# Fitting a minibinder to a glycosyl transferase domain

A phenylalanine on the target's last helix offers a broad, greasy ring for a binder to gather around. It belongs to a glycosyl transferase family 28 C-terminal domain-containing protein from Lactobacillales, here paired with a 72-residue minibinder. All structures are predictions, and every verdict on binding is computed from them rather than measured.

Target sequence: MIFVTVGTHEQPFDRLLKKIDGLIESGDITESVFIQTGYSDYVPKFAKSKQFLSNIEMEKNIDEARIVITHGGPASFLSVLSKGKIPIVVPRLLKFNEHVNNHQVVFAEKVVNKGYPIKLVTNIDDILSFIEEYKENDMERQYNSHNEKFVADFSHIIVNMVR

Starting binder: MLTIKLKIISPDEFVLIVRDDKGNEYRLIFDDDFEIRVYKNGKFLKTLDEEAYEKLFSIILAQGGEFEIEIN

Predicted complex (target, then binder):
Amino acid sequence: MIFVTVGTHEQPFDRLLKKIDGLIESGDITESVFIQTGYSDYVPKFAKSKQFLSNIEMEKNIDEARIVITHGGPASFLSVLSKGKIPIVVPRLLKFNEHVNNHQVVFAEKVVNKGYPIKLVTNIDDILSFIEEYKENDMERQYNSHNEKFVADFSHIIVNMVR
Amino acid sequence: MLTIKLKIISPDEFVLIVRDDKGNEYRLIFDDDFEIRVYKNGKFLKTLDEEAYEKLFSIILAQGGEFEIEIN
């Protein structure tokens, strides 16, 4: 099943909801879809949906999903990564009045540039290709989880907290 | 010695629980507005900015959900 989550930001994310629901209607998506819609105005006609999920419901859907599609909120795509899954990430964009700035897309681009395994969708019309090409393989990634700058940055931040 | 544990608390927030060897507990609450609210032993201490958010997020991705760091 495909799980879609748009977070709880007060501006609607109807662009994503309409795209997914339209792909179900057309028959391009035949797998079952569950959508967490938040404060969006569009109510899916073909996908099952709920506005808000508890943390337990969220974890269950992430665990059960083959594909998780998230908005660009770091908590949302981190929750997928922490379960060992690669999320498809669709950032909210200022130009569509989905957020008050473009921090989601800017941050998601930085995550990709650091080599972390998210599938960043910057053009909604590409989302079907991301779904069709999705593979549940572990991506081999060269990442040095241990370096002096990393430890120094963390220690510096923590020490400054206790001042 | 600090012990750090990650906990997802909602669709929009996650927390780093940091415990030192003196019995203090810090909760660093990361939100989707790229700010971190810091609580010491349950009491609000300060807010950290987006620069700290990005650095700490990178550390979380590198280390996973549970780790220990020795500080001087």
């Amino acid at each position: 099943m495909i799980f879609v989550t748009v977070g709880t930001h007060e501006q609607p994310f109807d662009r994503l909801l309409k795209k997914i629901d339209g792909l179900i209607e057309s028959g391009d998506i035949t797998e079952s879809v569950f959508i967490q819609t938040g404060y969006s105005d569009y109510v899916p006609k073909f996908a099952k949906s709920k506005q808000f999920l508890s943390n337990i419901e969220m974890e269950k859907n992430i665990d059960e999903a083959r594909i998780v599609i998230t908005h660009g909120g770091p908590a949302s795509f981190l929750s997928v990564l922490s379960k060992g899954k690669i999320p498809i990430v669709v950032p909210r964009l200022l130009k569509f009045n989905e957020h008050v700035n473009n921090h989601q897309v800017v941050f998601a681009e930085k995550v990709v540039n650091k080599g972390y395994p998210i599938k960043l969708v910057t053009n909604i019309d590409d989302i079907l290709s991301f779904i069709e090409e999705y593979k549940e393989n572990d991506m081999e990634r060269q990442y040095n989880s241990h370096n002096e700058k990393f430890v120094a940055d963390f220690s510096h931040i923590i020490v400054n907290m206790v001042r | 010695m600090l012990t750090i544990k990650l906990k997802i608390i909602s669709p929009d927030e996650f927390v780093l629980i940091v415990r030192d060897d003196k019995g203090n507990e810090y909760r660093l609450i990361f939100d989707d507005d790229f700010e971190i609210r810091v609580y010491k032993n349950g009491k609000f201490l300060k807010t950290l900015d987006e620069e700290a958010y990005e650095k700490l997020f990178s550390i979380i991705l590198a280390q996973g959900g549970e780790f220990e760091i020795e500080i001087n």

That ring is the target's Phe154. Each trial mutates the binder and is compared with the baseline, the best design so far.

## The helix and the surrounding loops

What does S58V, midway along the binder's helix, do? The modelled interaction stays about the same. Serine hydrogen-bonds to the target's Lys114 and, through backbone, to Tyr116. Valine instead rests against both and Phe150, apparently an even trade of polar for nonpolar contact.

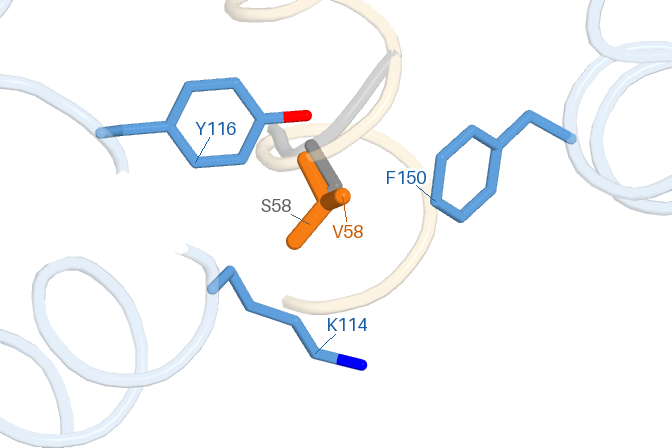
S58V near target Lys114, Tyr116 and Phe150, with the old side chain gray, the new one orange and target residues blue. These views use one predicted model apiece and draw its polar contacts as dashes; the text follows the consensus of the predictions, so the two can differ.

How about two loop mutations, P11W and D32S? Together they are predicted to impair binding severely. Pro11 lies against the target's Met58 and makes a backbone hydrogen bond to Ser76, while Asp32 bonds to the backbone of target Ala75. The variant cannot be placed reliably, so its contacts are unknown. Tryptophan may be too bulky, but either mutation could be responsible.

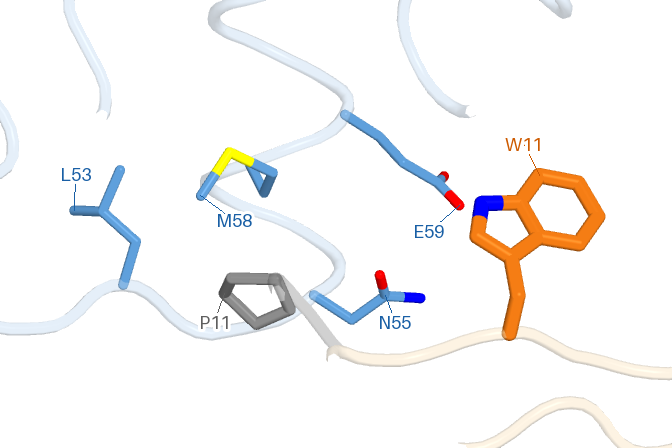
P11W, laid onto the earlier pose, near target Leu53, Asn55, Met58 and Glu59.

Do L2Y, near the N-terminus, and E13A, in the second strand, matter? Predicted binding hardly moves. Position 2 exchanges the target's Ile158 for Ser155, and position 13 only grazes target Ala75 either way. The binder shifts, gaining contact with target Val151 and losing some with Met161.

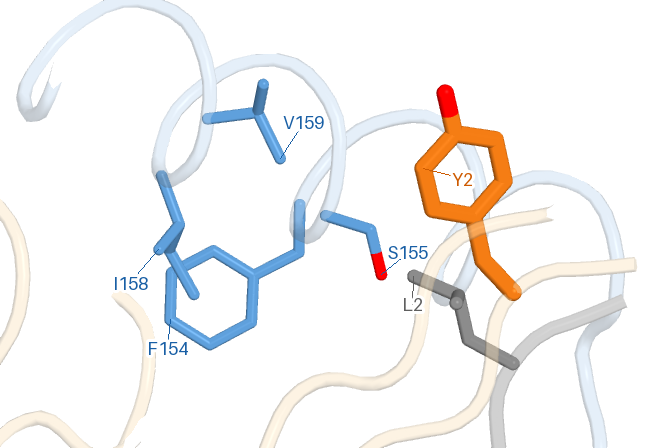
L2Y beside target Phe154, Ser155, Ile158 and Val159.

What follows from D32T in a loop and L56S in the helix? The modelled interaction gets weaker. Threonine loses aspartate's hold on the target's Gly73 and Ala75, and serine barely reaches target Phe154 and Ile157, which leucine covers. Either loss could account for the result.

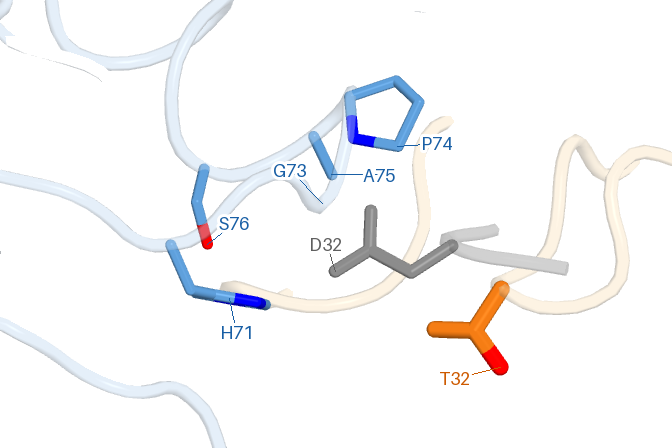
D32T near target His71, Gly73, Pro74, Ala75 and Ser76.

And I69K, near the binder's C-terminus? It is predicted to improve binding and enters the baseline. Isoleucine touches the target's Phe154, whereas lysine has no lasting partner. The binder's Leu2, Ile4 and Val18 find new contacts along the target's last helix while others lapse, but this does not clearly explain the gain.

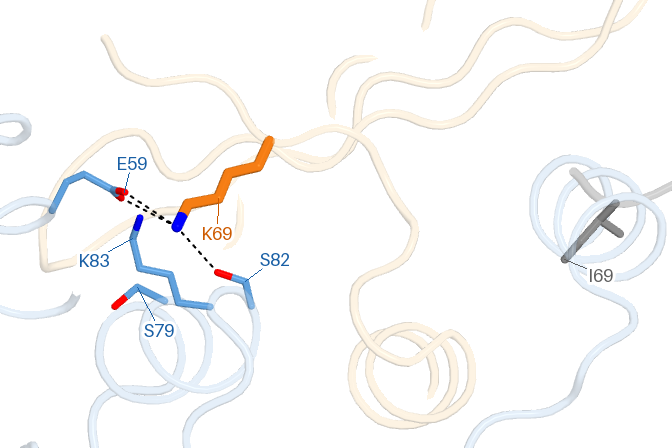
I69K, with the old binder laid onto the new pose, near target Glu59, Ser79, Ser82 and Lys83.

## Facing the target's aromatic residues

What happens with F34Y in the fourth strand and S58D in the helix? The modelled interaction gets stronger, and both are carried forward. Tyrosine keeps phenylalanine's contacts with the target's Pro74, His103 and Phe107, though not Gln104. Aspartate retains serine's backbone bond to target Tyr116, adds another hydrogen bond to it, and forms a salt bridge with Lys114. That charge pairing, which neither serine nor valine can offer, is a plausible cause, although neither mutation is tested alone.

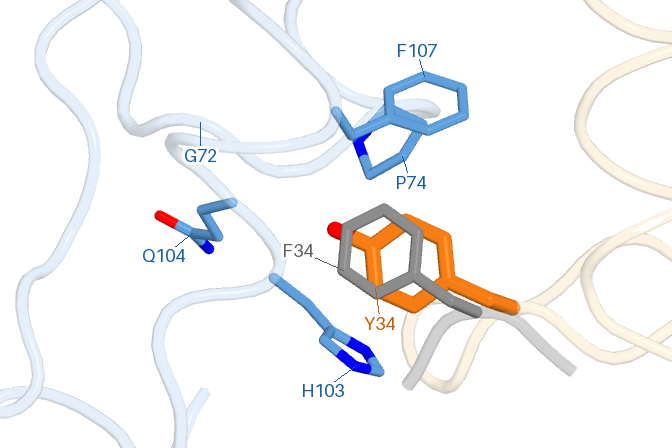
F34Y among target Gly72, Pro74, His103, Gln104 and Phe107.

Does Q63M, at the helix's end, make a difference? Predicted binding is essentially unchanged. Glutamine leans on the target's Phe150 and methionine on Phe154, while the binder's Asp58 loses a hydrogen bond to target Tyr116. One ring seems to serve about as well as the other.

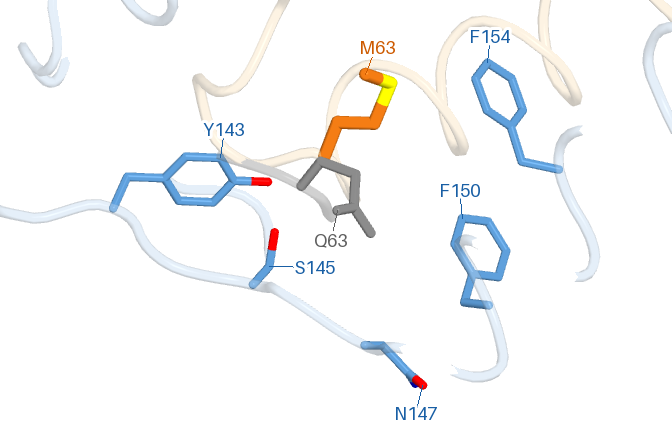
Q63M near target Tyr143, Ser145, Asn147, Phe150 and Phe154.

What about shortening a helix side chain with I59V? The modelled interaction holds level. Valine keeps isoleucine's contact with the target's Phe150 and also touches Phe154, suggesting that either branched, nonpolar residue fits.

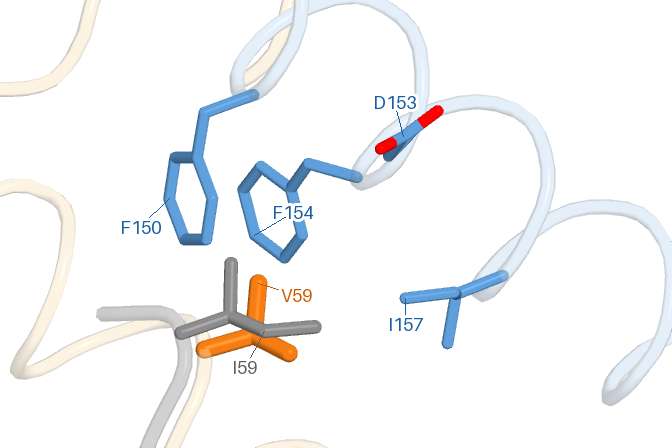
I59V beside target Phe150, Asp153, Phe154 and Ile157.

Suppose I4V, in the first strand, accompanies Q63M? Again predicted binding shows no real change. Valine meets the target's Phe154 just as isoleucine does, and methionine repeats its move from Phe150 to Phe154. The carbon removed at position 4 appears dispensable.

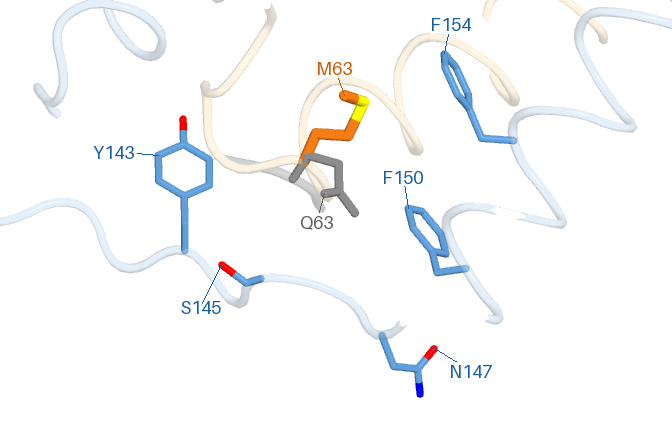
Q63M with target Tyr143, Ser145, Asn147, Phe150 and Phe154.

How does the helix take Y53V and Q63V? The modelled interaction gets much weaker. Tyr53 lies against the target's Pro74 and Phe107, and valine keeps steady contact with neither. Val63 gives up target Phe150 and merely brushes Ser145. The binder's Glu54 also loses its packing against target Phe107 and Lys110. Both valines may be too short, and this trial cannot divide the blame.

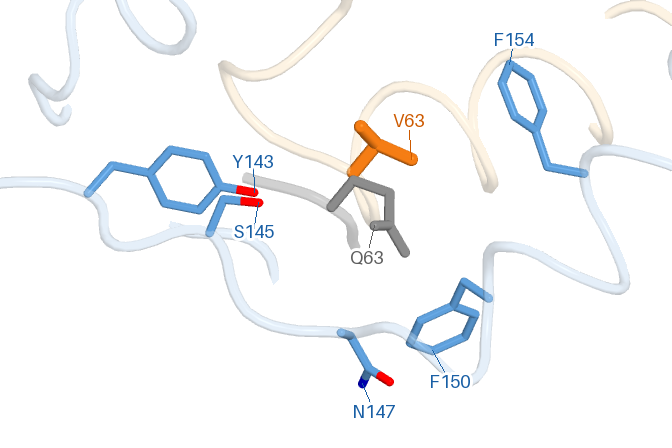
Q63V near target Tyr143, Ser145, Asn147, Phe150 and Phe154.

What comes of L61F in the helix and G65K in the following loop? The pair is predicted to impair binding greatly. Leucine sits against the target's Val111 and Tyr116; phenylalanine keeps Tyr116 but leaves Val111 for Leu81, Pro117 and Arg141. Lysine, replacing an unengaged glycine, skims that same arginine. The binder shifts, and its Ile8 loses target Leu78. Crowding by the ring or repulsion between positive charges could be at work.

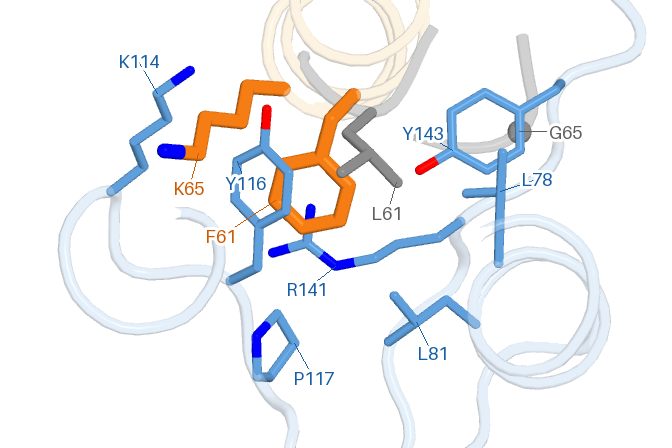
L61F and G65K with target Leu78, Leu81, Lys114, Tyr116, Pro117, Arg141 and Tyr143.

## The loops, the sheet and the helix face

Is E66D, in the loop after the helix, felt at the interface? The modelled interaction is much as before. Neither acid has a steady target partner, which probably explains why the length matters little.

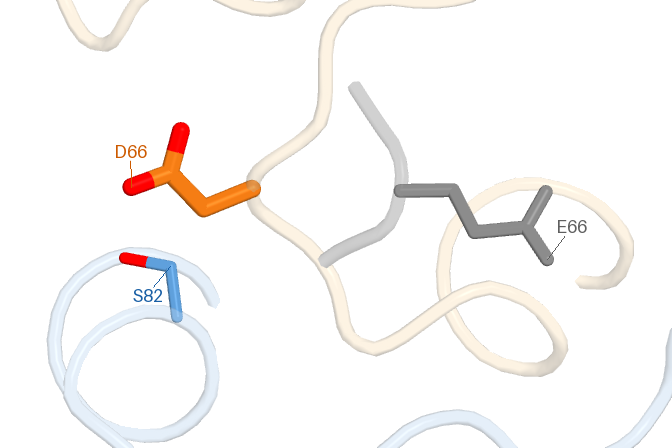
E66D, with the old binder laid onto the new pose, near target Ser82.

What of D12K in the first loop and L28F in the third strand? They are predicted to improve binding, and both join the baseline. Lysine replaces aspartate's hydrogen bond to the target's Thr8 with packing against it. Leu28 has no steady contact in the preceding baseline, but phenylalanine reaches target Ile158 and Val162. Covering that nonpolar patch may supply the gain, though the lysine could contribute.

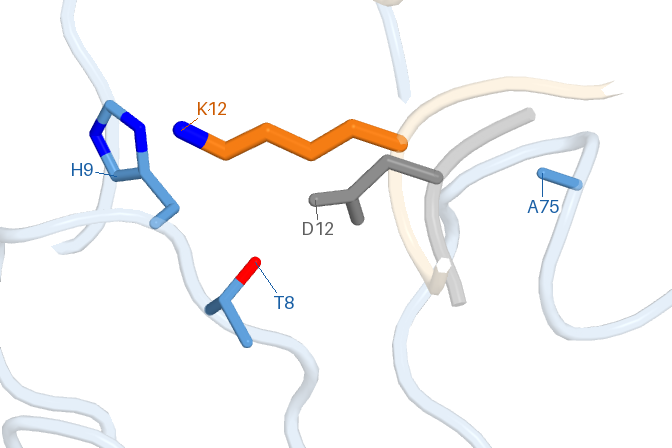
D12K beside target Thr8, His9 and Ala75.

What does Y53N do by itself in the helix? The modelled interaction weakens sharply. Asparagine, like valine earlier, fails to hold the target's Pro74 and Phe107, and the binder's Leu6 again loses target Leu78. Since a small polar and a small nonpolar replacement both lose these contacts, the large ring is probably what counts.

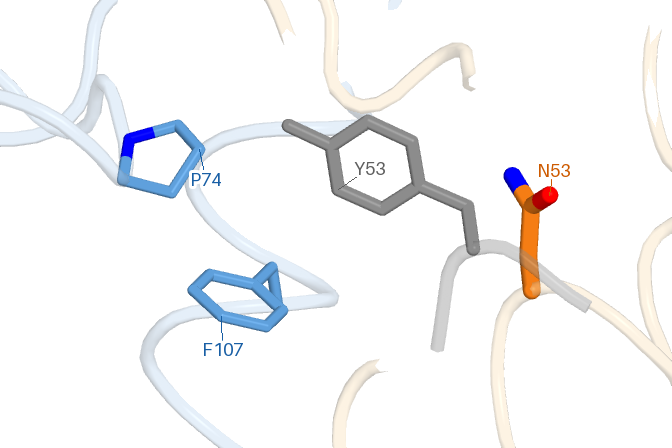
Y53N facing target Pro74 and Phe107.

Where do L48G, in the fifth strand, and K69R lead? Predicted binding suffers a large drop. Leucine rests on the target's Met161, which glycine scarcely touches, while arginine adds only a glancing contact with target His146 where lysine has none. Glycine removes nonpolar surface and may loosen the strand, making it the likelier cause, but the two are not separated.

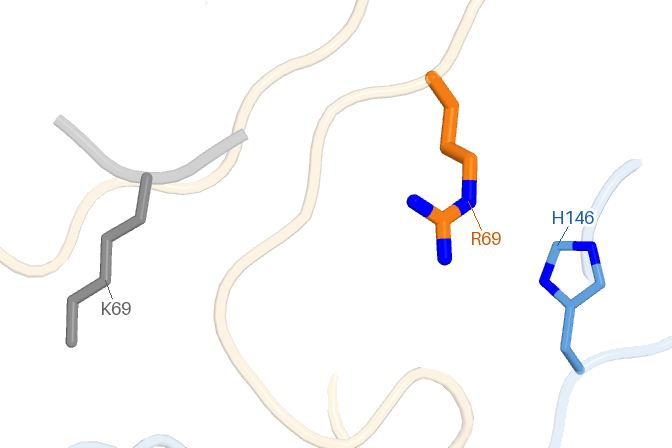
K69R, with the old binder laid onto the new pose, near target His146.

Do I59V and Q63M behave differently when combined? No, the modelled interaction remains about equal to the baseline's. Valine preserves isoleucine's contacts with the target's Phe150, Phe154 and Ile157, and position 63 again swaps Phe150 for Phe154.

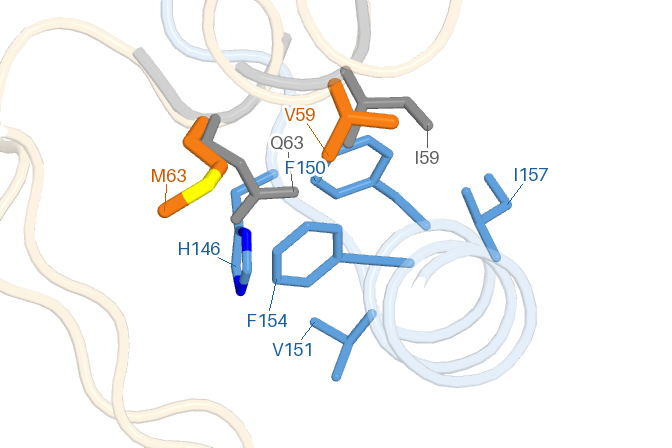
I59V and Q63M with target His146, Phe150, Val151, Phe154 and Ile157.

Does a hydroxyl added to the helix by A62S count for anything? It leaves predicted binding about where it is. Alanine touches the target's Phe150, whereas serine only grazes Tyr116, Tyr143 and Phe150, so the alanine contact seems minor.

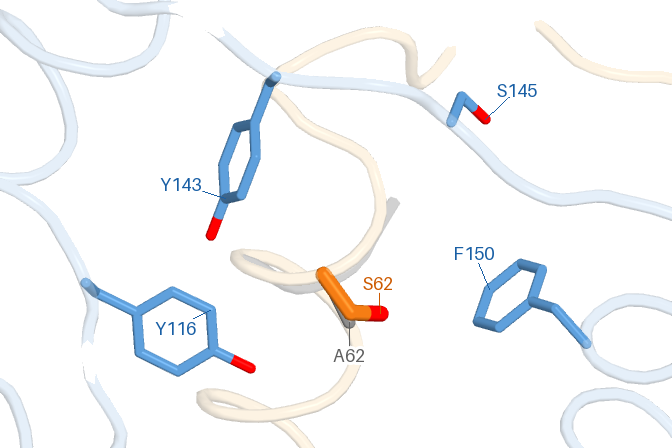
A62S among target Tyr116, Tyr143, Ser145 and Phe150.

And G65N, just beyond the helix? The modelled interaction is neither clearly stronger nor weaker. Glycine has no steady partner, and asparagine only skirts the target from Leu81 to Gly84. Glycine itself is apparently not required here.

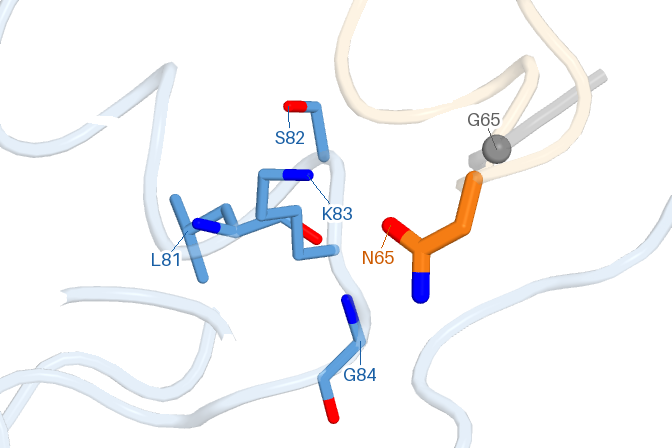
G65N near target Leu81, Ser82, Lys83 and Gly84.

## The interface as a whole

The best design carries D12K, L28F, F34Y, S58D and I69K. Its interface is confidently modelled, and it is predicted to bind far more strongly than the starting design.

Final binder: MLTIKLKIISPKEFVLIVRDDKGNEYRFIFDDDYEIRVYKNGKFLKTLDEEAYEKLFDIILAQGGEFEKEIN

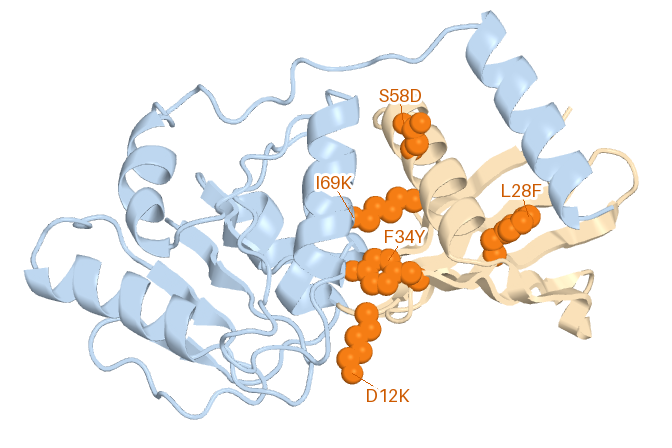
The final complex, with the target pale blue, the binder pale orange and side chains that differ from the start as orange spheres.

What does this target want? The predictions favor broad nonpolar coverage with polar partners at its edges. The clearest need is a large ring at binder position 53, against target Pro74 and Phe107, flanked by the binder's Tyr34 and Phe57. Along the target's last helix, they favor nonpolar side chains at binder positions 4, 28, 48, 56 and 59, with valine sufficient at 4 and 59. The binder's Asp58 and Glu54 pair with target Lys114 and Lys110, and lysine is preferred to isoleucine at binder position 69 for reasons that remain unclear.

Binder positions 62, 65 and 66 tolerate modest changes, and 63 accepts glutamine or methionine. The predictions argue most directly against shrinking Tyr53. On the less certain evidence of paired mutations, they also discourage stripping down Leu48 or Leu56, enlarging Pro11 or Leu61, and replacing Asp32.